Editing a minibinder against a DUF6795 protein

Our target is a DUF6795 domain-containing protein from Endozoicomonadaceae. Here is its sequence, which may be just one domain: MTKALALKFYILSISLFFSLQGNAMSILDAGKACVASELKVTITQNGAPIKDAKITRKVVWENVGDKDDATTTSATGEFSLPALYMRSVTRSVLPLEFVAKTLVQVEVDGEQHRLFYAIKRSEEENNEFGGEPGILTCELNNEEELKEFGATLIKTRCTWNK

The site is a patch of strands and neighbouring loops, where hydrophobic side chains lie among charged ones. We approach it with this helical minibinder of 91 residues: DEEVEDLLDEVEIVLRLLDLYMREFKTSRNSSPRRDASREIKKLARRLIIVAFELLPAMKKVESEEALEKLEEKYRKIKRKMREVKEVMKE

Computed backbone of the complex, before any changes:
Amino acid sequence: MTKALALKFYILSISLFFSLQGNAMSILDAGKACVASELKVTITQNGAPIKDAKITRKVVWENVGDKDDATTTSATGEFSLPALYMRSVTRSVLPLEFVAKTLVQVEVDGEQHRLFYAIKRSEEENNEFGGEPGILTCELNNEEELKEFGATLIKTRCTWNK
Amino acid sequence: DEEVEDLLDEVEIVLRLLDLYMREFKTSRNSSPRRDASREIKKLARRLIIVAFELLPAMKKVESEEALEKLEEKYRKIKRKMREVKEVMKE
Repeated sequence: MTKALALKFYILSISLFFSLQGNAMSILDAGKACVASELKVTITQNGAPIKDAKITRKVVWENVGDKDDATTTSATGEFSLPALYMRSVTRSVLPLEFVAKTLVQVEVDGEQHRLFYAIKRSEEENNEFGGEPGILTCELNNEEELKEFGATLIKTRCTWNK
Repeated sequence: DEEVEDLLDEVEIVLRLLDLYMREFKTSRNSSPRRDASREIKKLARRLIIVAFELLPAMKKVESEEALEKLEEKYRKIKRKMREVKEVMKE
């Protein structure tokens, strides 16, 4: 019995296992998932745009890891953040429930103010916004409320722009 | 504390979503929407259990009596909601 033949069999078996898991193309790519959707926001305070303010988005993909991004508001109080993607080898081979939690904050005068907190329960883009594009208007003087966005709920100072 | 506030928000979201899907399950006359609602209720119930396990350590670490009272209230709401889910899904 040659050891080279046994090694070739092990390599072939491992390759077949990964290739023949009956995975759809999305599952073979699914080490990569959308953990936070594209976001476009206008921020005001007492109706006046908040310009040149630091924005942070903190995303926790439960049982996988964290990913953060950041931007600044424009002269008109606007900002955008792209859809965020993460990879997980564990999720490509195990049927774990998808949960990604997002907190978006703005820094004003050295203090952090939450804009919204959302839970994404599927990899589908815009799932945390109930399937609608994340186009929001946020007034900092509004209190955070639990608001319905389609079939989901968001804790937010913001309103969805239709 | 940011972690505690996020946890309280997650609990509230899950509890409210459970109410929405349980209403859909109870009022739906067609098998497909009822089956979809049942699937969501099961997912949210599992989530509620996970969050409940996260609440217990948070309650031991919080220093504020006000924050502890909020956490204890959410925990009681979780227990009550789990009984409701069990009743709704006994079919």

Every structure and outcome here comes from computer prediction, with nothing measured at the bench. A script picks the edits and applies them to the best design so far, which I'll call the parent sequence.

We begin with E40I, in the binder's second helix, where the glutamate forms a salt bridge with target R121. With E40I installed, we get what is predicted to be a far inferior binder. It cannot be placed reliably on the target, so we have no new contacts to inspect. Isoleucine cannot pair with arginine's charge, which may remove an anchor. We keep E40.

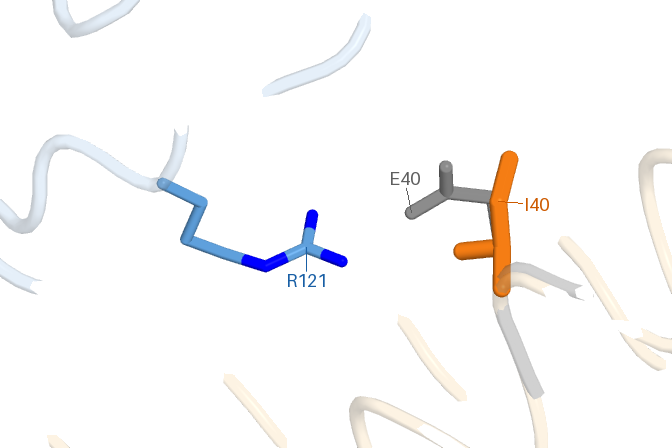
E40I near target R121, with the old side chain in gray, the new one in orange and the target's residues in blue. Only one of the repeated predictions is pictured each time, with dashes for its possible hydrogen bonds; a bond that most other predictions lack is treated as absent in the text.

Next is E5R, in the first helix. The glutamate rests against target R114 and pairs with its charge, but also lies near the acidic target E144. Compared with the parent sequence, E5R is predicted to enhance affinity. The arginine still leans on R114, now positive beside positive, so the gain isn't obvious from the contacts. Perhaps relieving the repulsion from E144 outweighs the lost bridge. E5R carries forward.

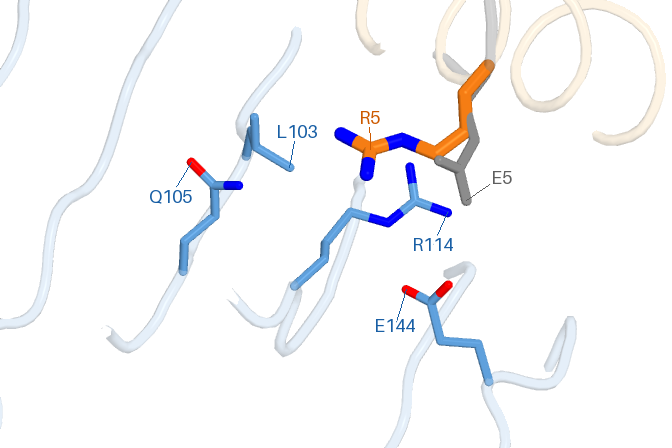
E5R with target L103, Q105, R114 and E144.

Further along that helix, L17Y replaces a leucine touching target L153. This mutant is expected to bind about as well as the parent sequence. The tyrosine contacts target T152 and L153 and hydrogen-bonds to the L153 backbone, and binder L20 now meets L153 too. But binder I13 loses target L146, and binder D9 comes near the like charge of target E144. The gains and losses may cancel, and the parent sequence stays.

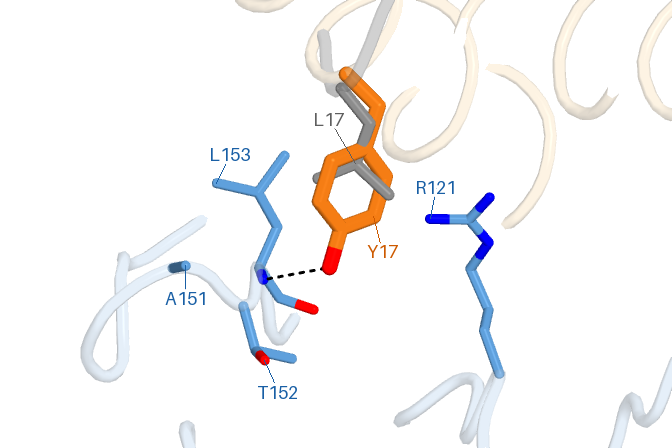
L17Y with target R121, A151, T152 and L153.

Now take L17Y together with R47Q. Binder L17 touches target L153, while R47, in the second helix, bridges to target E62, lies against V99 and sits near the positive K101. This mutant's computed affinity rises above that of the parent sequence. The tyrosine behaves much as before and also reaches target R121. The glutamine keeps V99, shedding both the bridge and the repulsion. Since L17Y alone is neutral, R47Q appears to tip the balance, perhaps by taking positive charge away from K101, though it may need the tyrosine. Both edits carry forward.

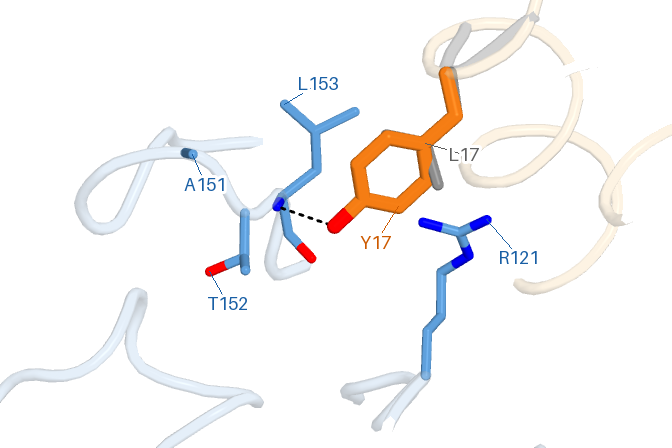
L17Y in the mutant that includes R47Q, with target R121, A151, T152 and L153.

K77Q changes a lysine in the third helix that has no lasting contact with the target. In the prediction, it makes for an essentially unchanged binder. The glutamine doesn't engage either, which probably explains the result, although binder I13 regains target L146 and binder D9 is no longer close to target E144. We keep K77.

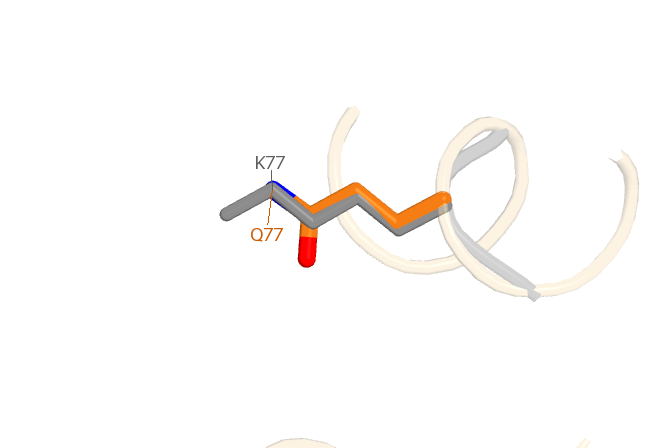
K77Q, with no target residue near enough to draw.

Back in the first helix, we have E10D with Y17H. Binder E10 bridges to target K101 and touches Y117 and I119, with the acidic E62 nearby. Binder Y17 contacts target R121, T152 and L153. With both edits installed, the binder is expected to be far inferior, and no dependable binding arrangement emerges. The shorter aspartate may fall short of K101, or histidine may miss the backbone hydrogen bond, but we can't separate the effects. Neither edit stays.

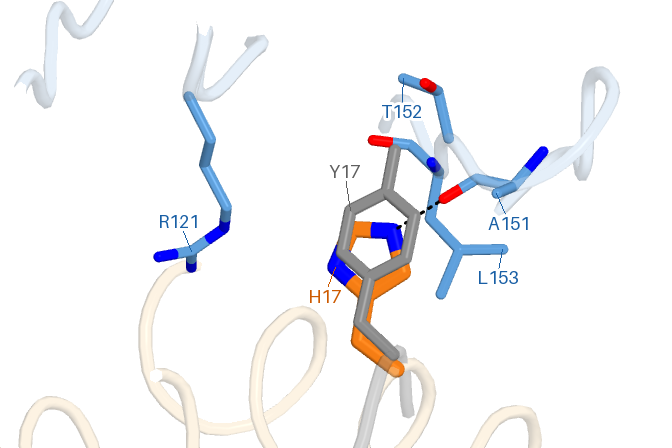
Y17H with target R121, A151, T152 and L153.

L20R, also in the first helix, replaces a leucine resting on target L153. Relative to the parent sequence, it is predicted to enhance affinity. The arginine gives up that contact for a salt bridge with target E148 and a hydrogen bond to the backbone of target A151. Its length and charged tip seem to suit this polar edge of the site. L20R carries forward.

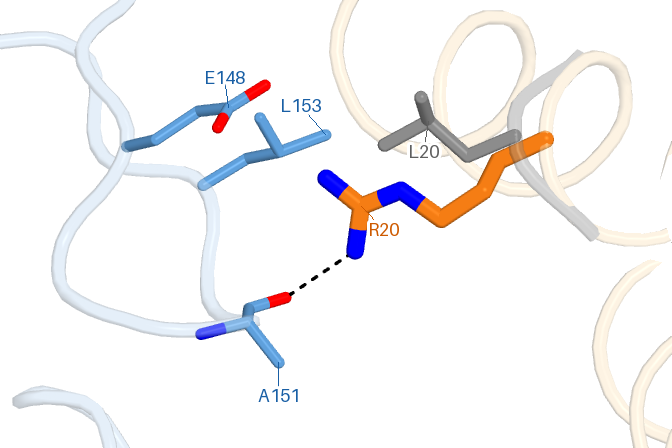
L20R with target E148, A151 and L153.

Near the start of that helix, D6Q replaces an aspartate that bridges to target R114 and touches target Y117. The modelled mutant probably binds better. Glutamine keeps the Y117 contact and loses the bridge, and no new contact explains the gain. Possibly a neutral amide is easier to tuck against an aromatic ring than a charged carboxylate. D6Q joins the parent sequence.

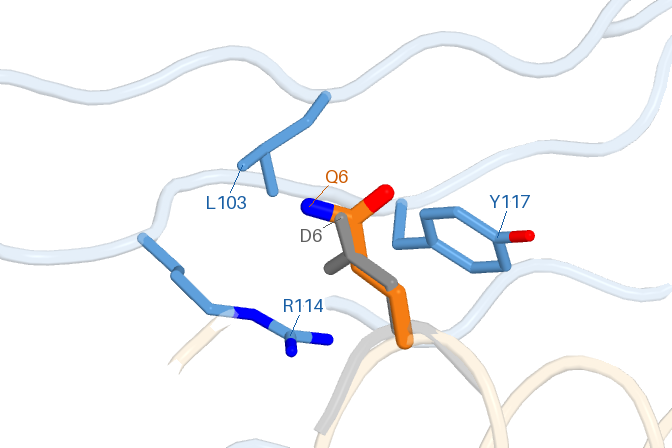
D6Q with target L103, R114 and Y117.

Y21Q changes a first-helix tyrosine that only grazes target R121. Predicted affinity stays roughly level with the parent sequence. The glutamine makes no persistent contact, while binder R20 picks up target L153. The ring apparently contributes little, and the edit isn't adopted.

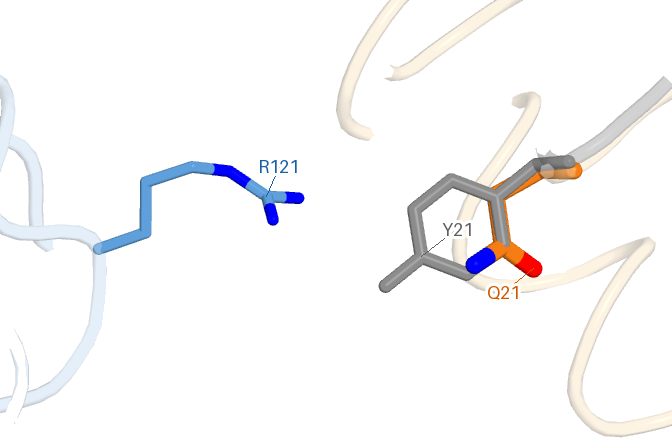
Y21Q with target R121.

Now consider E10Q. In the parent sequence, this glutamate lies against target K101 and I119, pairing with the lysine's charge, still near target E62. E10Q makes for a worse predicted binder. The binder sits differently, and the glutamine has no steady partner. Because glutamine is nearly the same size, I infer that the charge matters. We keep E10.

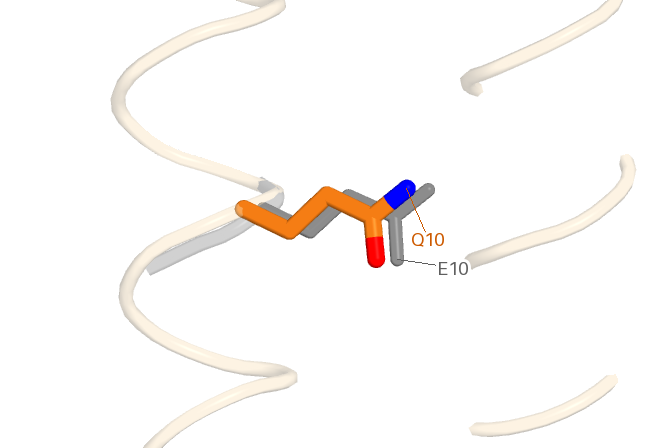
E10Q, with no target residue close enough to show.

E10G removes that same side chain from beside target K101 and I119. With glycine installed, the binder is computed to be inferior. The glycine only brushes target Y117 and I119, and binder I50 loses target E62. The missing salt bridge is again a likely cause, and glycine may also loosen the helix. The edit is dropped.

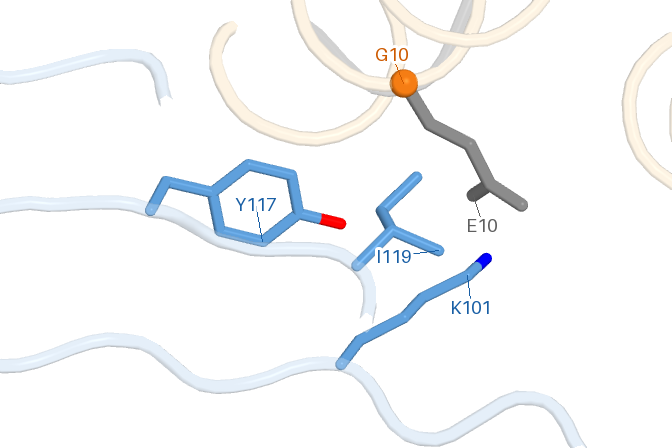
E10G with target K101, Y117 and I119.

Next, E10Q comes with R80A, changing both the partner of target K101 and a third-helix arginine that has no stable target contact. Compared with the parent sequence, the pair is predicted to reduce affinity. The binder shifts, and neither new residue holds the target. This resembles E10Q alone, so that edit is probably explanation enough. Neither is retained.

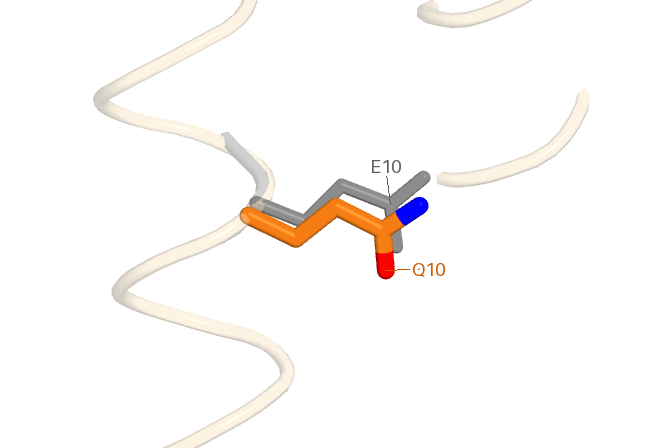
E10Q in the mutant that includes R80A, with no target residue in drawing range.

M22I replaces a first-helix methionine that makes no regular contact with the target. This mutant is expected to bind about equally well. Isoleucine makes none either, so the interface presumably doesn't feel the swap. We keep M22.

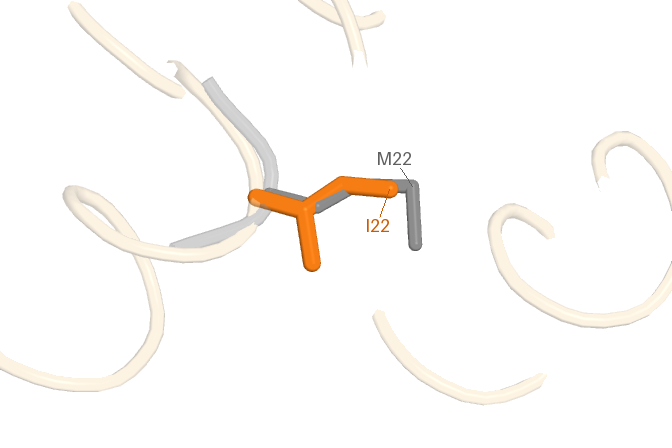
M22I, with no target residue near enough to appear.

Now we have E12N with R20K, both in the first helix. Binder E12 touches target L146 and bridges to K155, while binder R20 holds target E148 and the A151 backbone. Computed affinity sinks far below that of the parent sequence. The binder adopts another placement, with neither new residue engaged. Asparagine lacks the charge, and lysine lacks some of arginine's reach and hydrogen bonding, so either or both could be responsible. Both are dropped.

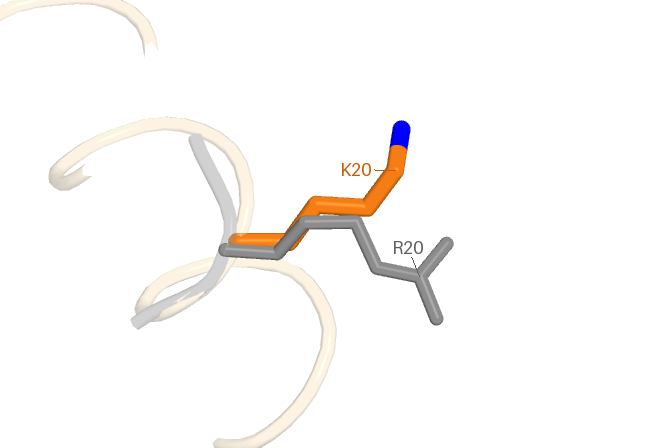
R20K, with no target residue close enough to draw.

I13H sits mid-way along the first helix, where isoleucine nestles among target Y117, I119 and L146. The prediction is that this mutant binds worse. The binder moves, and histidine finds no lasting contact. A flat, polar ring probably fits this hydrophobic patch poorly. We keep I13.

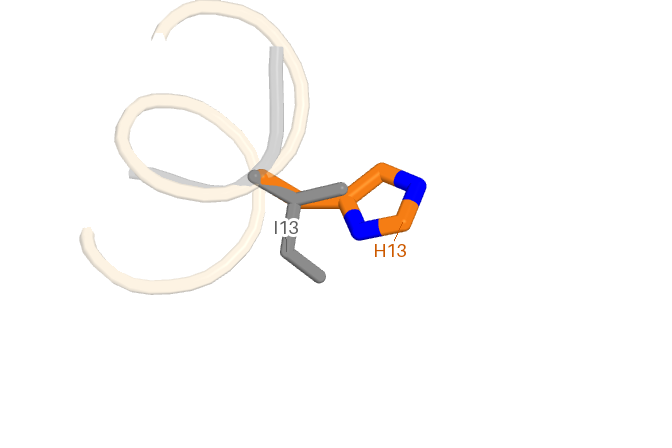
I13H, with no target residue near enough to show.

E10R with E40T changes the glutamates that bridge to target K101 and R121, respectively. Against the target, these edits are predicted to make a worse binder. It lies differently, and neither replacement makes steady contact. Losing the bridges fits the earlier mutants, though we can't divide the blame, and the contacts don't explain why E40I alone fares worse still. The parent sequence stands.

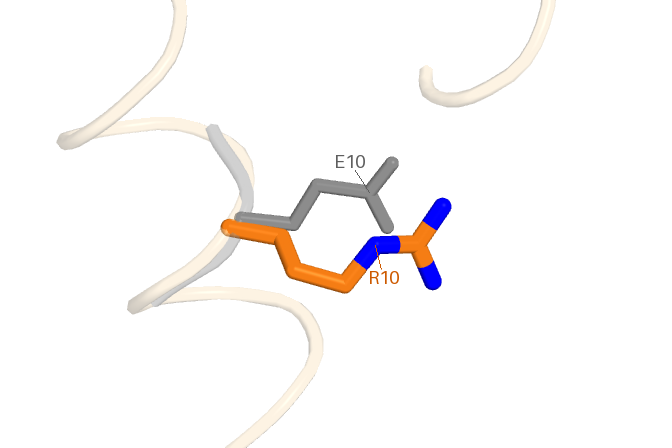
E10R, with no target residue within drawing range.

The best design overall therefore carries E5R, D6Q, L17Y, L20R and R47Q, and is predicted to bind far better than the start. Its interface is modelled with confidence, and includes a salt bridge from binder R5 to target E144. Here is its sequence: DEEVRQLLDEVEIVLRYLDRYMREFKTSRNSSPRRDASREIKKLARQLIIVAFELLPAMKKVESEEALEKLEEKYRKIKRKMREVKEVMKE

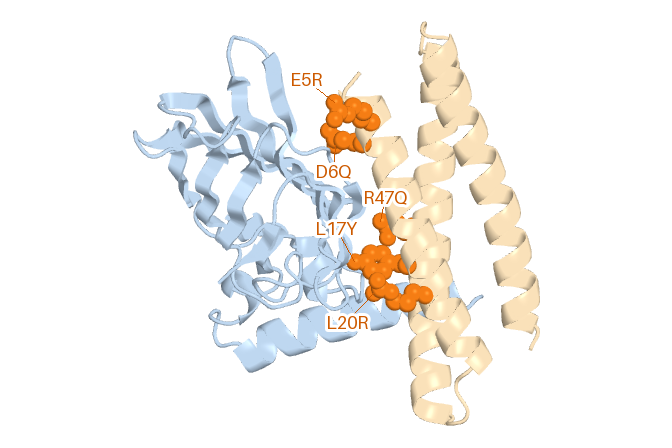
The whole final complex, with the target in pale blue, the binder in pale orange and side chains that differ from the start as orange spheres.

So what does this target want? The predictions favor a helix laid against its strands, with a hydrophobic side chain at binder position 13 meeting target Y117, I119 and L146. Around that, they favor acids facing the target's bases: binder E10 for K101 and binder E40 for R121. Binder D9 and E12 also bridge to target K155, though neither is tested alone.

Toward the edges, the predictions favor arginine at binder position 20, reaching target E148 and A151, arginine at binder position 5, and neutral glutamine at 6 and 47, the latter in company with tyrosine at 17. Some salt bridges are thus dispensable, and the edits at binder positions 21, 22 and 77 make little difference. What the predictions warn against is removing the acids at binder positions 10 or 40, putting a polar ring at 13, and the combinations E10D with Y17H and E12N with R20K.